# Side-chain swaps in a minibinder against a DinB superfamily protein

The target was a DinB superfamily protein from Desulfovibrionaceae.

Target sequence: MQASFISAQELVRAVLGVVGECFDGAQDRGAFLVPGQGGLLALLDGLSASQASTPVAGESIATHALHLAFSLDAFTDWIEGTRDKEYDWESSWTVSTVNEREWLAVRRRMADQAGRLREVIERRAPVDPEAAWSAAGVLAHTAYHLGAVQVKADVLSNGH

Starting binder: SKVFDPEEFKKMEKLYEKLFKLREKLNKLKDNGKDEEIIETAKEFIKTAEELSKLLGNDVLYKIAKVVVGAFIIFDPELLKKFLKSN

Folding the sequences together gives this model.
């Protein structure tokens, strides 16, 4: 019996599925989240600005969220084909506290970025090797920070 | 949801710091590193995430770590073969 091959489009759809899980969570079958578990957007929405500004094991959740939001812009530009822009990755880590207005703004920004990211991956990754590689990179980067934020949110919820 | 005592919290912090350093090392190695060092670092990254997952009481972070490693190597078939053989 010979194994079937999948198309580049089918592989990209799988990547998009896992990226979607990172932001939106898992309904039934997740790559890493349990059934019904919310993703990054739901997790951040459940936190106040004060909770997000409380450092846990180093950086606060707000720092992670702002760094991730910065990275989503950078990856989206790379995937779309804009690769001559300079990004100050060090400065993306410098904010540790947010007020409620700023916290709402970063959550809204990230929701918009998640949508745009998935659109450029779907369009560009099947036809541009650099976009495909960058799609894998942003998946890895986003999944890592989701894990970090989950750890820190668990600590805050349990009243260390 | 797990309640951490101070000793468990310190252990969690050390494991998280190690995990972050290993992830940074993987990111640097993927462009110009030797296959053997990439594989060793990837194994240590997954092992560290597994230890942290046991402390946290679920395997979500362990599964996340495997996705992270997979995303680094999915487009390099020779690296993938070496990684699977060494496991």
């Amino acid at each position: 019996m010979q194994a079937s091959f999948i198309s580049a489009q089918e592989l990209v759809r799988a990547v998009l599925g896992v990226v979607g899980e990172c932001f939106d969570g898992a309904q039934d079958r997740g790559a890493f989240l349990v059934p019904g578990q919310g993703g990054l957007l739901a997790l951040l929405d459940g936190l106040s600005a004060s909770q997000a500004s409380t450092p846990v094991a180093g950086e606060s959740i707000a720092t992670h969220a702002l760094h991730l939001a910065f990275s989503l812009d950078a990856f989206t530009d790379w995937i779309e084909g804009t690769r001559d822009k300079e990004y100050d990755w060090e400065s993306s880590w410098t904010v540790s506290t947010v007020n409620e207005r700023e916290w709402l703004a970063v959550r809204r920004r990230m929701a918009d970025q998640a949508g745009r990211l998935r659109e450029v991956i779907e369009r560009r990754a099947p036809v541009d090797p650099e976009a495909a590689w960058s799609a894998a990179g942003v998946l890895a980067h986003t999944a890592y920070h989701l894990g970090a934020v989950q750890v820190k949110a668990d600590v805050l919820s349990n009243g260390h | 949801s797990k309640v951490f005592d101070p000793e468990e919290f310190k252990k969690m912090e050390k494991l998280y710091e190690k995990l972050f350093k290993l992830r940074e090392k993987l990111n640097k190695l993927k462009d110009n590193g030797k296959d053997e060092e990439i594989i060793e670092t990837a194994k240590e990254f997954i092992k560290t995430a597994e230890e942290l997952s046991k402390l946290l009481g679920n395997d979500v972070l362990y599964k996340i770590a495997k996705v992270v490693v997979g995303a680094f190597i999915i487009f390099d078939p020779e690296l993938l073969k070496k990684f699977l053989k060494s496991n």

All structures and binding outcomes here were computed, and none was measured.

## Trial 1: F20I/K30Y/I64Q

In binder helix 1, F20 grazed target Y144 and K30 had no steady partner, while I64 in helix 3 packed against target F32 and A143. Per the model, these swaps probably impaired recognition of the target relative to the starting design, the first incumbent.

No reliable pose emerged. Putting polar glutamine into a hydrophobic contact may have hurt, but that swap was not isolated.

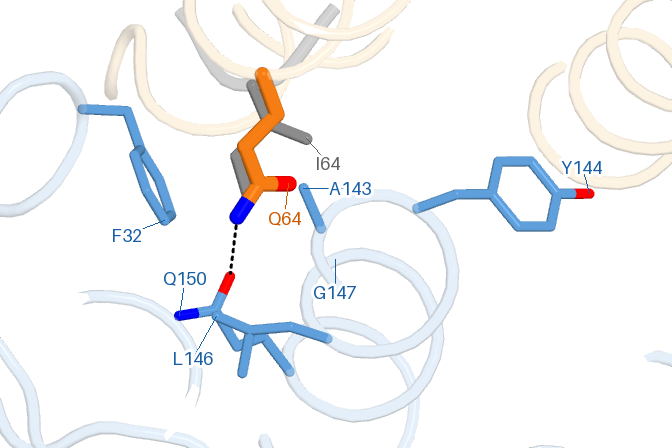
I64Q near target F32 and A143, with the old side chain gray, the new one orange and target residues blue. Here and below, any dashes link polar atoms that lie close in one sampled model; the discussion ignores those that don't recur across predictions.

## Trial 2: E13Y/R23L/F75H

In binder helix 1, E13 lacked a stable contact and R23 lay against target Y144. The binder's loop residue F75 rested on target W133 and A136. The variant's predicted affinity was seemingly lower than the incumbent's.

The model could not place it with confidence. Two contacting side chains changed at once, and either could have been responsible.

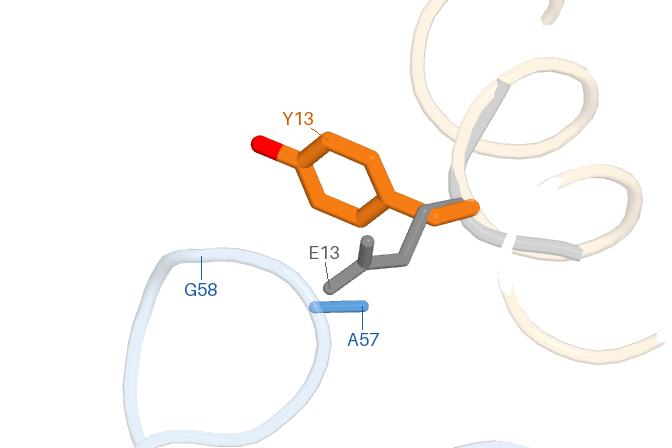
E13Y near target A57 and G58, overlaid on the incumbent's pose.

## Trial 3: R23I

This swap changed only the binder's R23, the helix 1 neighbour of target Y144. With R23I introduced, what you got was a predicted decline in binding.

The binding mode became uncertain. Arginine can lay its long, flexible stem along an aromatic ring, and the shorter, β-branched isoleucine perhaps could not reproduce that fit.

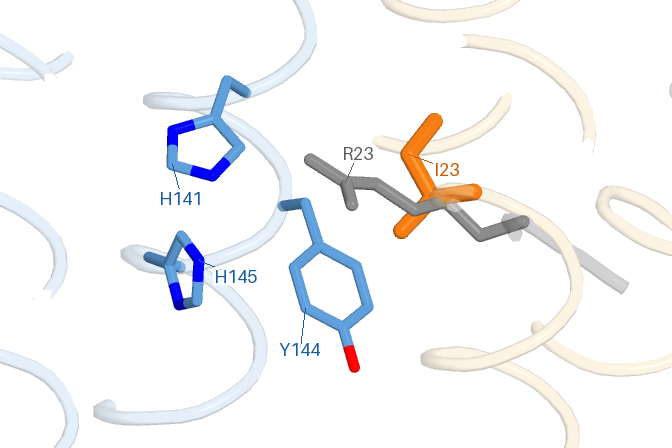
R23I beside target H141, Y144 and H145.

## Trial 4: L61N/I64W/V68W

All three positions lay in binder helix 3: L61 touched target G147 and V151, I64 met target F32 and A143, and V68 met target Y144. According to the model, the combination probably weakened recognition.

No convincing complex formed. Glycine and alanine let a neighbouring helix approach closely, so the tryptophans may have been too bulky, while asparagine removed hydrophobic surface.

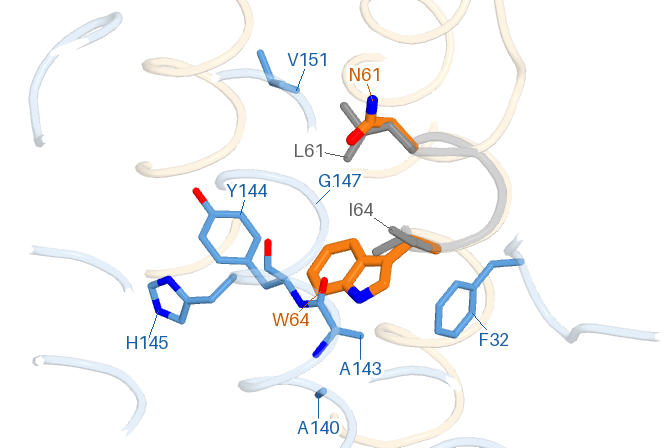
I64W and L61N near target F32, A143, G147 and V151, overlaid on the incumbent's pose.

## Trial 5: V3S

V3, in the binder's N-terminal loop, only brushed target N158. The variant's computed affinity seemed about the same as that of the incumbent, which stayed in place.

Serine brushed the same residue, suggesting that this side chain contributed little either way.

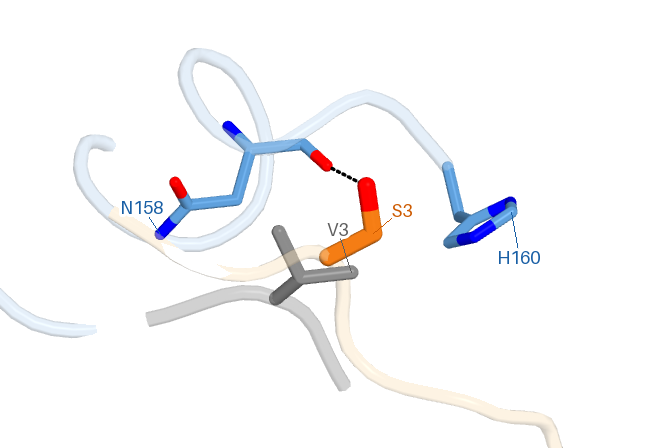
V3S beside target N158 and H160.

## Trial 6: E13F/K30S/I64W

Neither E13 nor K30 in binder helix 1 held a steady contact, whereas I64 in helix 3 sat against target F32 and A143. Introducing these swaps brought a decline in modelled binding.

There was no dependable pose to inspect. Every variant replacing I64 had lost ground, hinting that isoleucine suited the site, although each also carried other swaps.

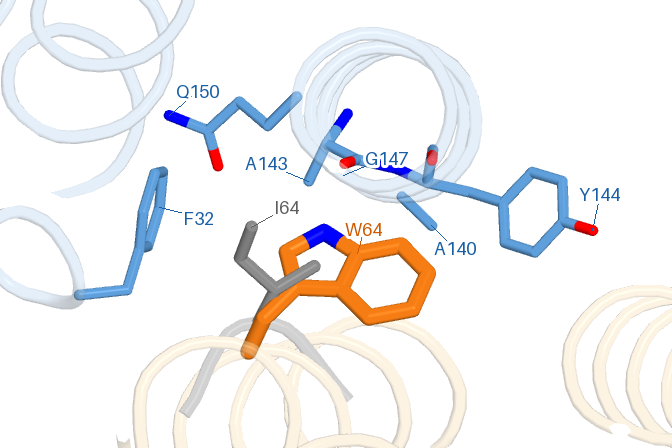
I64W near target F32, A143 and G147, overlaid on the incumbent's pose.

## Trial 7: V60R

V60 in binder helix 3 leaned on target L33. Per the model, V60R probably enhanced recognition by a large margin, and the variant became the incumbent.

The arginine formed a salt bridge with target D154 and packed against target Q37 and Q150. The pose shifted too, bringing binder V67 against target V18 and A143, and binder V68 against target A143. Arginine's length and positive charge likely let it use an acidic partner that valine could not, and the added helix packing may have contributed.

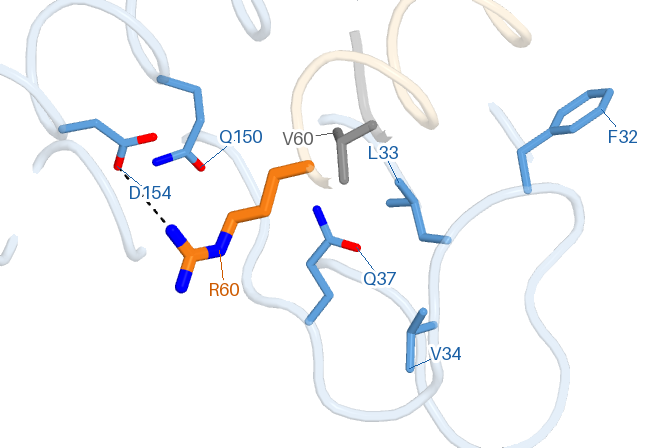
V60R among target L33, Q37, Q150 and D154.

## Trial 8: K30N/I73M/P77D

The binder's K30, I73 and P77, in helices 1, 3 and 4 respectively, had no consistent target contacts. Predicted affinity appeared higher than the incumbent's, so all three swaps were carried forward.

Binder N30 only skimmed target W133, and the other two still had no steady partner. Elsewhere, binder Y16 gained a hydrogen bond to target H64, while binder V67 lost target V18. These contacts did not clearly explain the gain or single out one swap.

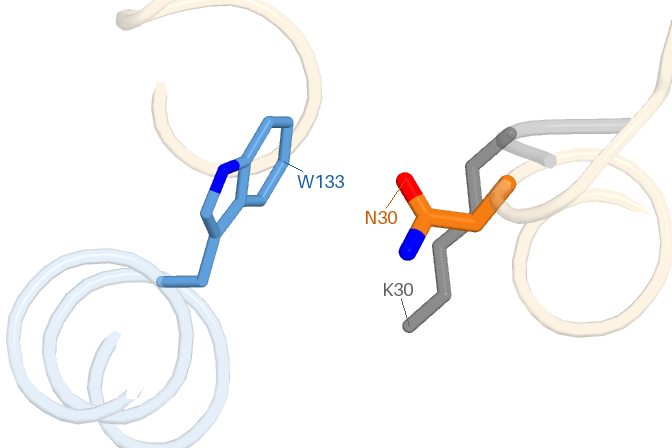
K30N beside target W133.

## Trial 9: F75A

The binder's loop residue F75 now nestled among target L11, A132, W133 and A136. Putting in alanine gave a drop in predicted binding, and the incumbent stood.

A75 made only marginal contact with target W133. Binder I74 picked up target A136, but the hydrogen bond from binder Y16 to target H64 disappeared. A methyl group presumably could not cover the hydrophobic patch that the phenyl ring had occupied.

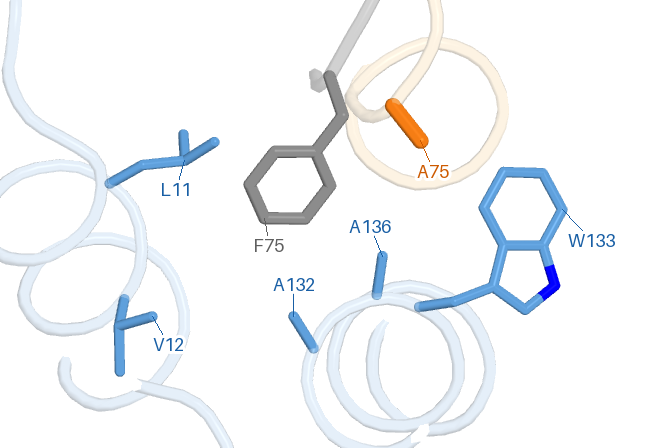
F75A among target L11, A132, W133 and A136.

## Trial 10: R23M/K81E

R23 in binder helix 1 still lay on target Y144, and K81 in helix 4 had no regular partner. By the model's account, the pair probably improved recognition, making this the new incumbent.

Methionine kept the contact with target Y144, and binder L19 joined it there. Binder E81 made no steady contact. Being flexible and unbranched, unlike isoleucine, methionine may have preserved arginine's fit while shedding its charge, though a contribution from K81E could not be excluded.

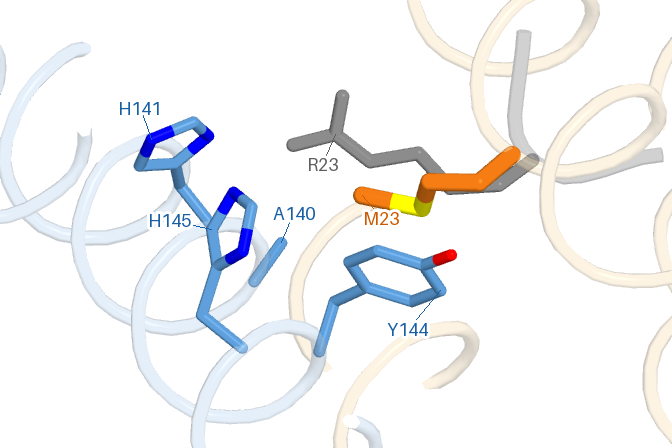
R23M beside target A140, H141, Y144 and H145.

## Trial 11: E24M

E24 in binder helix 1 had no persistent contact with the target. Seemingly, the E24M variant's computed affinity was far lower than the incumbent's.

The model found no trustworthy pose, and interface contacts did not explain why. The glutamate might have supported the binder's own fold.

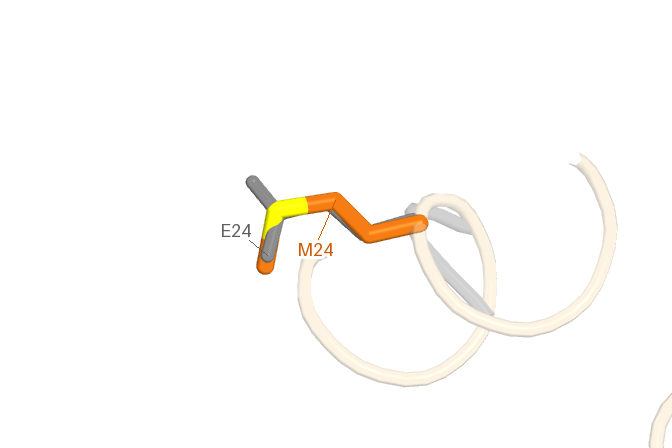
E24M overlaid on the incumbent's pose, with no target residue near enough to draw.

## Trial 12: M23L/L61I/K63Y

M23 in binder helix 1 touched target Y144. In helix 3, L61 met target G147 and V151, and K63 lay along target F32. With these swaps in, what you got was a steep decline in predicted binding.

No pose was assigned with confidence. The result fitted the idea that branching at binder position 23 was unfavourable, but either helix 3 swap could also have disturbed packing.

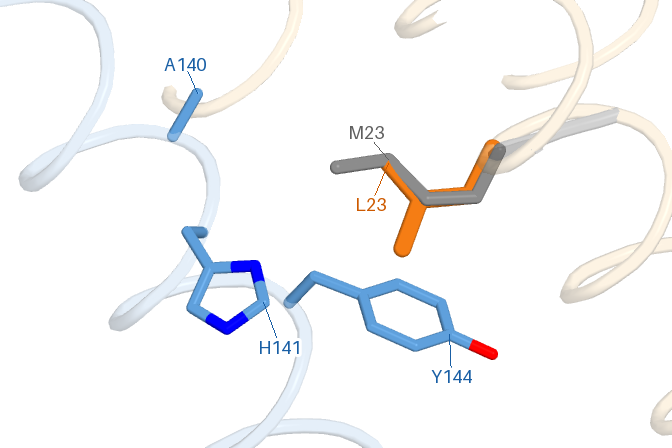
M23L near target A140, H141 and Y144, overlaid on the incumbent's pose.

## Trial 13: S1G/F75A

S1 at the binder's N-terminus hydrogen-bonded to target N158, and loop residue F75 covered target L11, V15, A132, W133 and A136. Per the model, the pair probably impaired recognition severely.

The variant had no reliable placement. Losing the ring was the likelier cause, given trial 9.

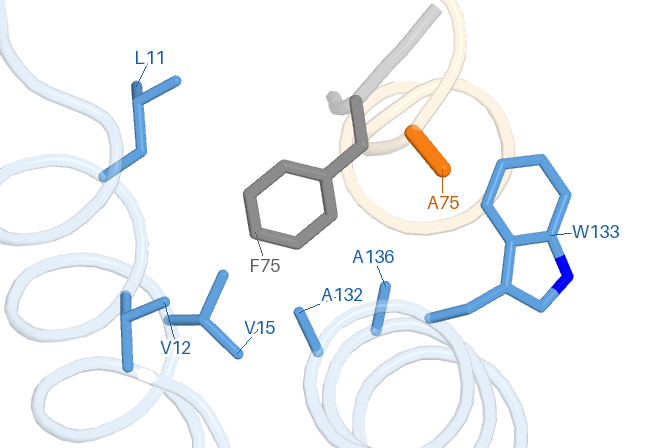
F75A near target L11, V15 and W133, overlaid on the incumbent's pose.

## Trial 14: F75A

F75A was tried alone again, now on the incumbent from trial 10, where this binder loop residue also reached target V15. Modelled affinity appeared to be far lower than the incumbent's.

Unlike in trial 9, no credible pose remained. Removing the ring was thus enough for a large predicted loss without S1G, and its cost apparently depended on the surrounding sequence.

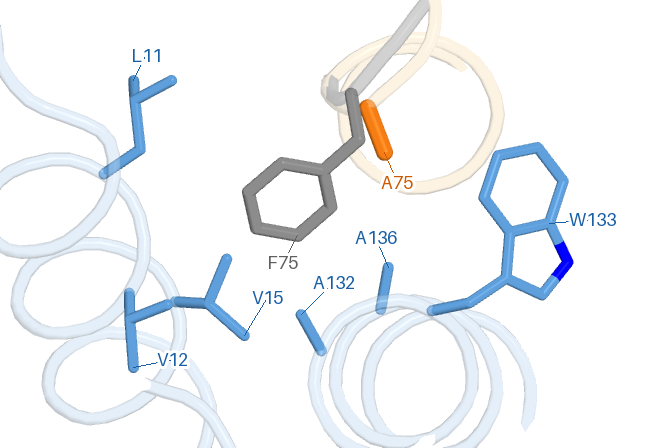
F75A near target V15, A132, W133 and A136, overlaid on the incumbent's pose.

## Trial 15: E8L/K63N/F75A

On the binder, E8 in helix 1 had no steady partner, K63 in helix 3 touched target F32, and loop residue F75 occupied the patch around target W133. Introducing all three swaps produced a sharp fall in expected binding.

The pose was again unresolved. Since F75A alone had caused a large loss, little could be inferred about the other two swaps.

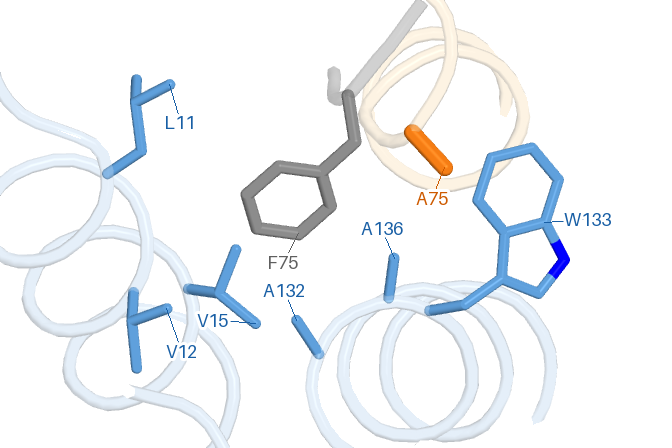
F75A near target L11, W133 and A136, overlaid on the incumbent's pose.

## The best design and what the target wants

The incumbent from trial 10 finished best, carrying R23M/K30N/V60R/I73M/P77D/K81E. It had a confidently modelled interface and was predicted to bind far better than the starting design.

Final binder: SKVFDPEEFKKMEKLYEKLFKLMEKLNKLNDNGKDEEIIETAKEFIKTAEELSKLLGNDRLYKIAKVVVGAFMIFDDELLEKFLKSN

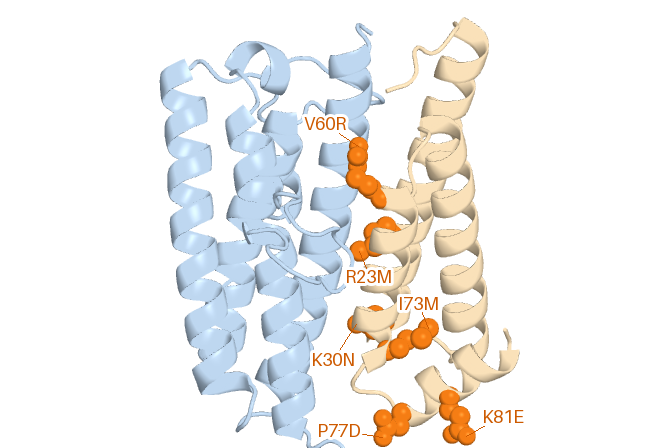
The final complex, with the target pale blue, the binder pale orange and side chains that differ from the start as orange spheres.

The predictions favoured arginine at binder position 60, within reach of target D154, and a large hydrophobic ring at binder position 75, against the patch around target W133. Both had support from single swaps. At binder position 23, they appeared to favour a long, unbranched side chain such as methionine, which joined binder L19, F20, F45 and V68 around target Y144.

They also favoured keeping the aliphatic face of binder helix 3 (L61, I64 and V68) against target F32, A143, Y144, G147 and V151, although that evidence came from combined swaps. Binder Y16, never varied, supplied both packing and a hydrogen bond to target H64.

On the binder, the predictions argued against shrinking F75, placing branched residues at position 23 and, more tentatively, putting polar or very bulky groups on the aliphatic face of helix 3. They also favoured keeping E24, a reminder that a residue without target contacts is not necessarily free to change.